Editing a minibinder against a RelE/StbE toxin

The target was a RelE/StbE replicon stabilization toxin from Pseudomonadota, possibly one domain of it, and the binder had 94 residues. All structures and binding effects here were computed, not measured.

Target sequence: MTLALNFSCQAIKFIVKLPPKQYKQVVSTVFTLLKNPKPHDSKLLKGSKENNLRVDIGEYRIVYREENGEILIIVIGKRNDDHVYKITGRKK

Starting binder: SEEEDNRFIDLVNDVLLLLDEDDTEEFDRKFDELQSLYEKYIVKRYKITRNLIDFLRELAEKHAKEIKDPEKRARMERRIREFIGYLEEVRRRQ

The predicted pose of the binder on its target:
Amino acid sequence: MTLALNFSCQAIKFIVKLPPKQYKQVVSTVFTLLKNPKPHDSKLLKGSKENNLRVDIGEYRIVYREENGEILIIVIGKRNDDHVYKITGRKK
Amino acid sequence: SEEEDNRFIDLVNDVLLLLDEDDTEEFDRKFDELQSLYEKYIVKRYKITRNLIDFLRELAEKHAKEIKDPEKRARMERRIREFIGYLEEVRRRQ
């Protein structure tokens, strides 16, 4: 079985704008999802038709999906940004 | 194997931390181990996508701007550019 890690364009642009400490934390968390796609603190994103998951790291939230051994990073944003969260949870 | 996957993830984290440190020999040793592990085992288990390559290139370019020592910057840029080139070749063969 082959695993894949893929990023949306939004996720890439968000990570590369982060200060060094923050992008290392986010990147490290993303790669850790390859070892354990459903860590204890992951949660199913409410209302998602695509079974999207979320994890938090610091003030950031990573919304992702795992299907057939592939990890897709869908959106990364600040944890308390309701507008970004609602847009991603509605259907992207 | 799971053991090799875990070691690879650990090496990625080690290399990320070493980017900010002066110990260029330890960075080279860890990067060599990461490349070797990838070429021998990880390439069969993880699919390389265009978006992953674009991500790595953009992150490497961003980090290079943070390195003030021009000799350290050039050396790290060369290592990372060479590995990205390898990944591009792997992707073309997938």

Binder helix 1 lay along the target helix bearing K24, V27, F31 and K35. A binder loop, R45 to T49, made backbone hydrogen bonds with target L3 and L5. Helix 3 set F55 among target F7, I12, I15 and V27, then continued past V16 and Y23. Each variant was made from the template, the best design so far, and compared with it. Edits always name binder residues.

1. L16->K replaced a helix 1 leucine that rested against target V27. The predicted grip was far looser, and the starting design remained the template. No reliable binding arrangement emerged, probably because a charged group was costly to bury beside valine.

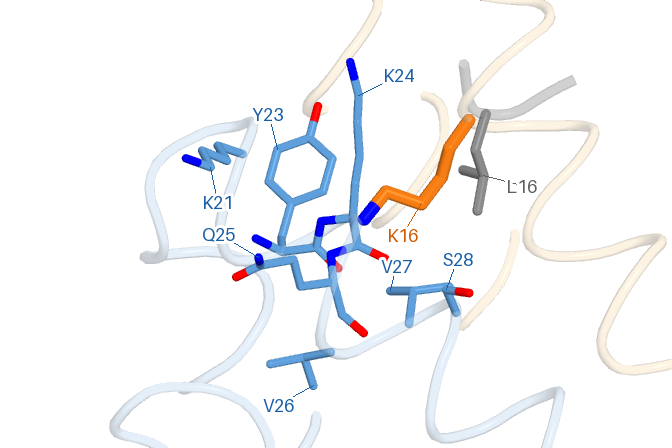
L16->K laid onto the earlier design's pose near target K24, V27 and S28, with the old side chain gray, the new one orange and target residues blue. Each close-up shows one of several predicted models, with close polar atoms joined by dashes; a bond that most other predictions lack is treated as absent in the text.

2. E58->K reversed a charge on helix 3, where glutamate only grazed target I12 and V16. The variant was expected to bind more tightly and became the template. Lysine also just grazed them, while binder N51 settled against target N6 and F7 and binder N6 left target K35. The local contacts did not explain the gain.

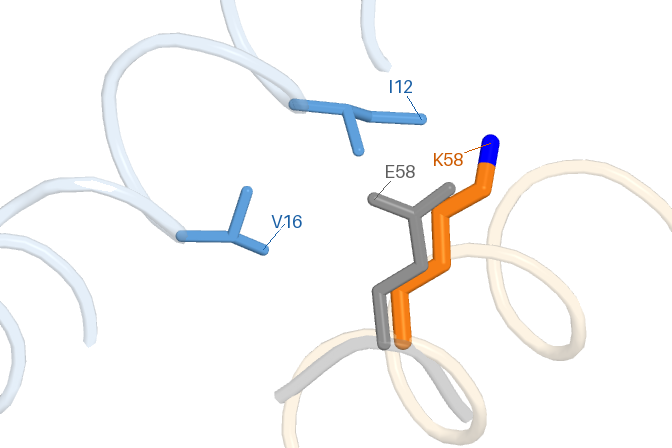
E58->K with target I12 and V16.

3. L52->A shortened a helix 3 residue in light contact with target L5 and F7. The computed effect on binding was negative, and the edit was dropped. Alanine lay against F7 and binder T49 reached target N6, but binder N51 no longer nestled against N6 and F7. Leucine's bulk may have kept this junction aligned.

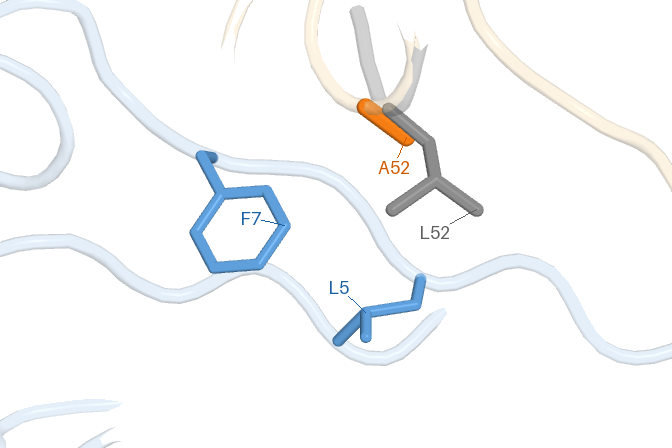
L52->A with target L5 and F7.

4. K47->A trimmed a loop residue whose backbone hydrogen-bonded to that of target L3. The prediction came out worse, so lysine stayed. Alanine kept the bond and touched target A4, leaving no obvious explanation for the decline.

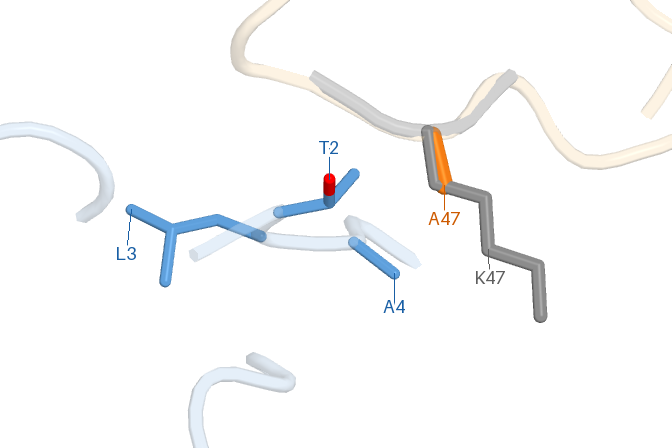
K47->A with target T2, L3 and A4.

5. D20->W/N51->H/L52->M changed a loop aspartate that formed a salt bridge with target K24, along with two helix 3 residues. N51 had touched target N6 and F7 and bonded to the F7 backbone, while L52 had brushed L5 and F7. The modelled interaction was severely undermined, and the set was discarded. No convincing complex formed. Crowding near F7 was plausible, but no edit could be blamed individually.

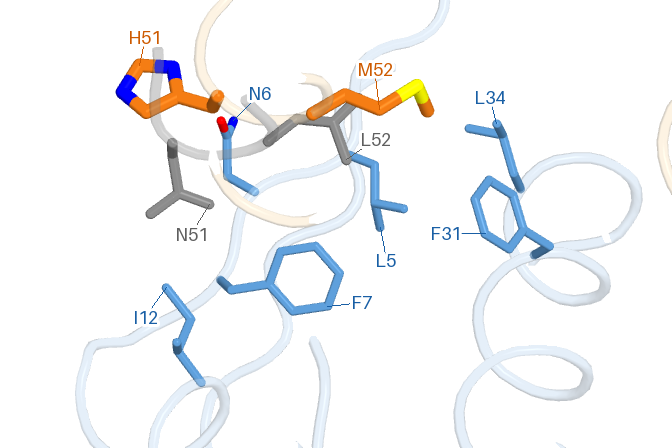
N51->H/L52->M with target residues including L5, N6 and F7.

6. K62->P replaced a helix 3 lysine that lay against target V16 and Y23 and hydrogen-bonded to the backbones of V16 and L18. The predicted hold was much weaker, and the template stood. The binder found no dependable position. Proline lacks lysine's reach and a backbone NH, so it probably both shed contacts and distorted the helix.

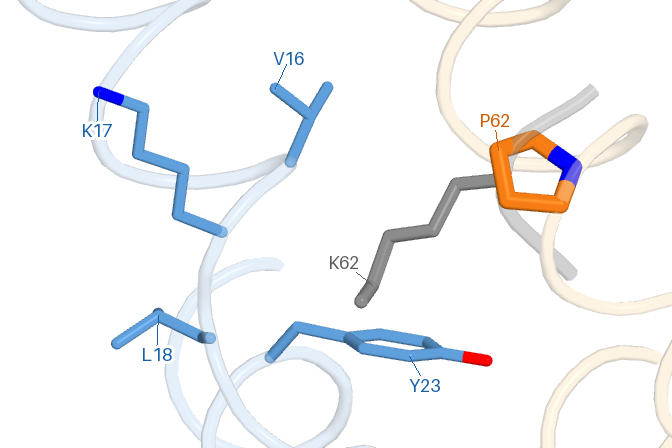
K62->P with target V16, K17, L18 and Y23.

7. L17->F/N51->R/L59->A altered a helix 1 residue skimming target K24, the asparagine bonded to the target F7 backbone, and a helix 3 leucine against target Y23. The variant was expected to bind far less tightly and was set aside. Its placement was unresolved. Like variant 5, it enlarged position 51, which cast suspicion there without proving the case.

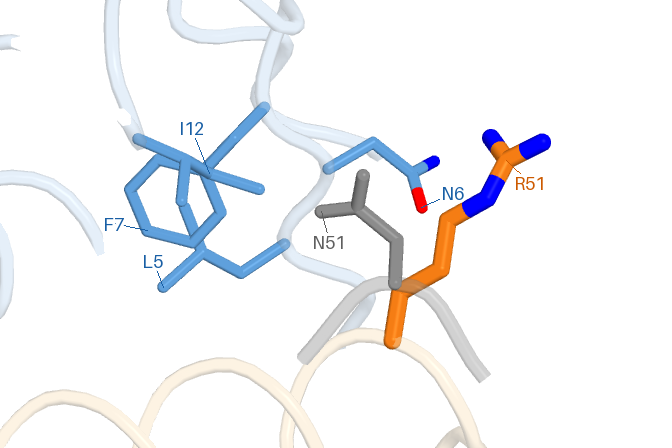
N51->R with target L5, N6, F7 and I12.

8. F55->Y added a hydroxyl to the helix 3 ring seated among target F7, I12, I15 and V27. The computed outcome was strongly negative, so phenylalanine stayed. No trustworthy arrangement was found. This nonpolar pocket likely offered neither room nor a hydrogen-bond partner for the hydroxyl.

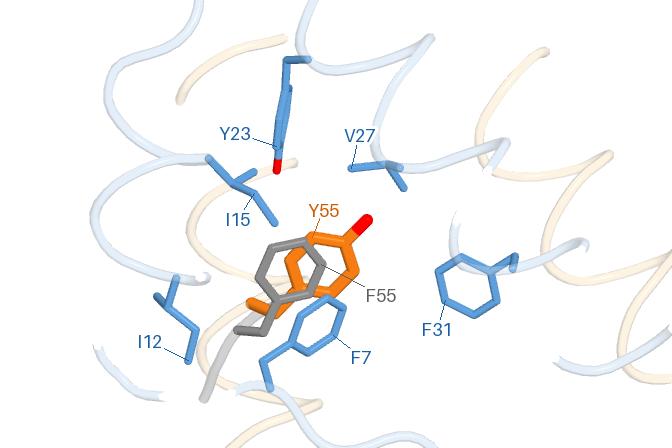
F55->Y with target residues including F7, I12, I15 and V27.

9. K62->V revisited the lysine spanning target V16, L18 and Y23. The predicted verdict was worse, and the edit was not kept. Valine touched only V16 and made neither hydrogen bond. Together with the proline result, this suggested a preference for a long, helix-friendly side chain.

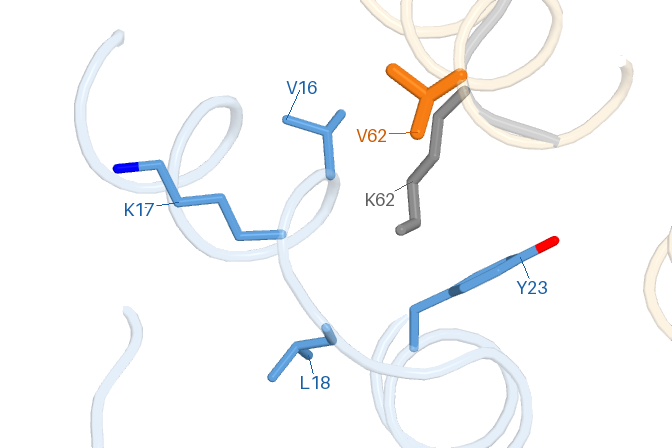
K62->V with target V16, K17, L18 and Y23.

10. H63->R lengthened a helix 3 residue that hydrogen-bonded to target Y23. The modelled interaction was reinforced, making this the new template. Arginine kept the bond and also lay against the tyrosine, while binder K47 gained contact with target T2. Arginine's broader coverage of Y23 perhaps outweighed the losses: binder K62 let go of target Y23 and L18, and binder L16 lost a backbone hydrogen bond with target K24.

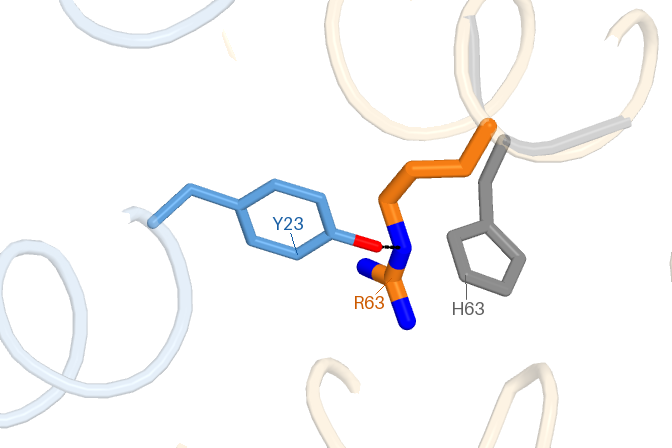
H63->R with target Y23.

11. I9->T put a smaller, polar residue on helix 1, where isoleucine touched target F31 and L34. The predicted grip was about the same, and the template was unchanged. Threonine kept F31 but lost L34, and binder K47 left target T2. Its similar branched shape apparently preserved enough contact.

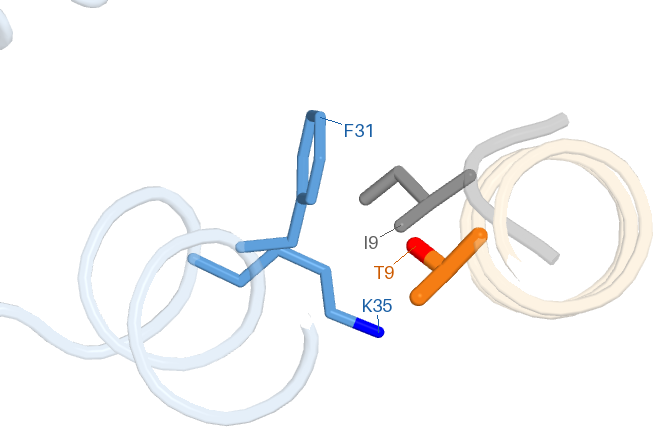
I9->T near target F31 and K35, with the old binder laid onto the new pose.

12. E21->H replaced a loop glutamate that formed a salt bridge with target K24. The variant was expected to bind about as well as the template and was not adopted. Histidine made no lasting target contact, suggesting that the bridge contributed little.

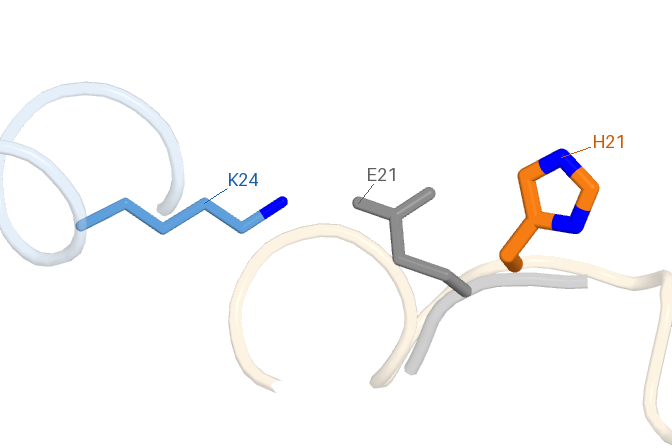
E21->H with target K24.

13. E21->Q removed the same charge opposite target K24 while keeping the side chain's shape. The computed effect was flat, so glutamate remained. Glutamine likewise had no persistent partner. Salt bridges open to water often add little, which would fit both results.

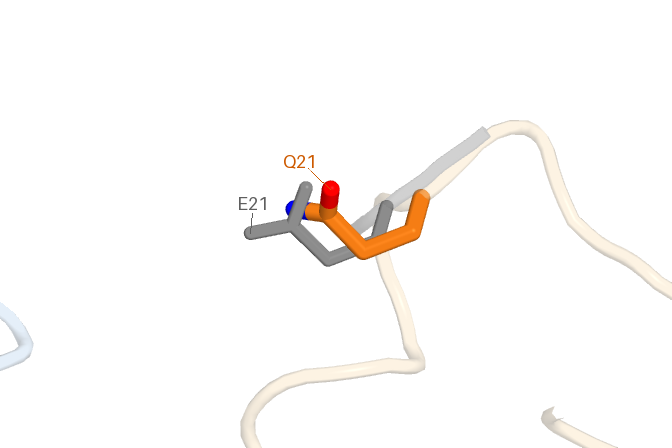
E21->Q with the old binder laid onto the new pose and no target residue close enough to draw.

14. N6->D/L17->N/R45->L changed helix 1 residues touching target K35 and K24, respectively, and a loop residue paired through its backbone with target L3. The prediction was far better, and all three edits entered the template. Each position kept its contact. Binder K44 added a backbone hydrogen bond with target T2, and binder Y46 reached target K35. Aspartate may have complemented K35's charge, and leucine may have steadied the backbone pairing, but no variant separated their contributions from that of N17.

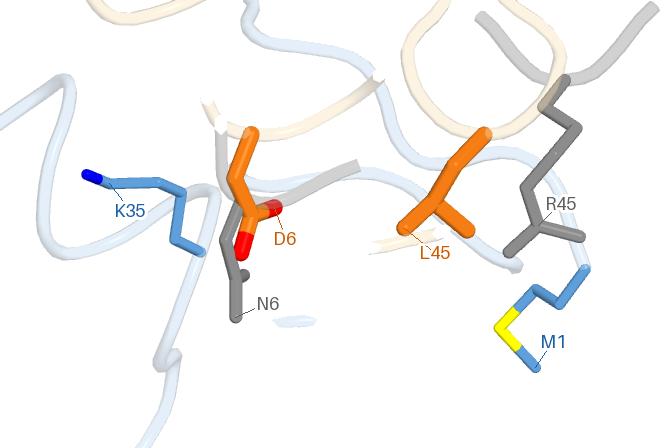
R45->L/N6->D with target M1 and K35.

15. F55->L put a smaller nonpolar side chain in place of the ring among target F7, I12, I15 and V27. The modelled interaction was badly weakened, and the edit was rejected. Leucine reached the first three but not V27. Binder L16, T49 and K62 gained contacts, but binder I9, D10 and N13 lost theirs with target L34, K35 and F31, respectively. With the tyrosine result, this suggested that the pocket needed both phenylalanine's size and its nonpolar character.

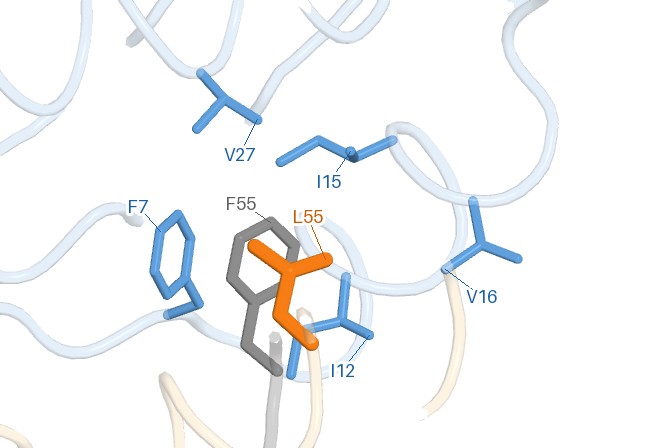
F55->L with target F7, I12, I15, V16 and V27.

16. T49->L replaced a loop threonine that hydrogen-bonded to the backbone of target L5. The predicted grip was far looser, and the template stood. No credible complex emerged. Leucine probably removed a needed hydroxyl while adding bulk beside the target strand.

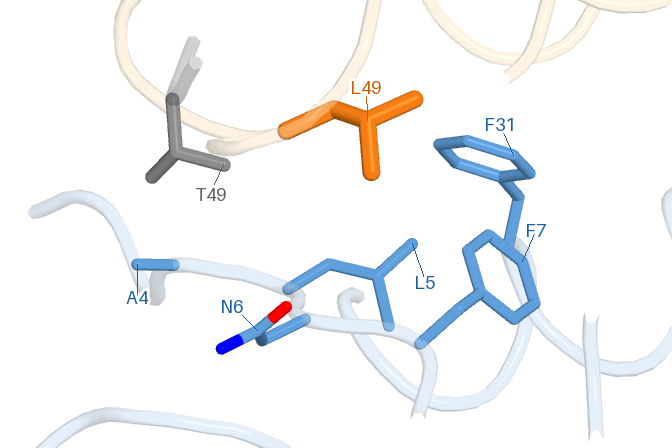
T49->L with target A4, L5, N6, F7 and F31.

The best design overall was variant 14, carrying N6->D/L17->N/R45->L/E58->K/H63->R. It had a confidently modelled interface and was predicted to bind far better than the start.

Final binder: SEEEDDRFIDLVNDVLNLLDEDDTEEFDRKFDELQSLYEKYIVKLYKITRNLIDFLRKLAEKRAKEIKDPEKRARMERRIREFIGYLEEVRRRQ

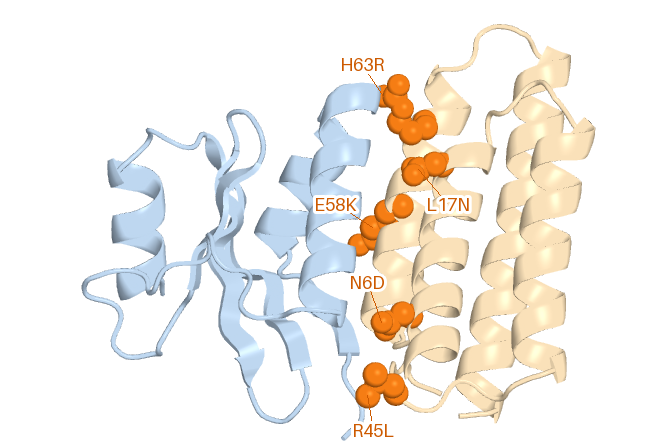
The whole final complex, with the target pale blue, the binder pale orange and side chains that differ from the start as orange spheres.

For this target, the predictions favored phenylalanine at binder position 55, filling the pocket of target F7, I12, I15 and V27. They favored a loop running along target T2 to L5, with binder T49 for hydrogen bonding and K47 retained. On helix 3, binder L52, K58, K62 and R63 were preferred over the alternatives tried, with R63 covering target Y23. Binder N51, bonded to the target F7 backbone, seemed safest left alone, though it was never edited in isolation. Helix 1 covered target F31 through I9, V12 and N13 and offered acidic D6 and D10 to target K35. Binder D6, N17 and L45 were supported only as a set.

Position 9 tolerated threonine, and the salt bridge from position 21 appeared dispensable. The predictions argued against lysine at 16, tyrosine or leucine at 55, leucine at 49, alanine at 47 or 52, and proline or valine at 62.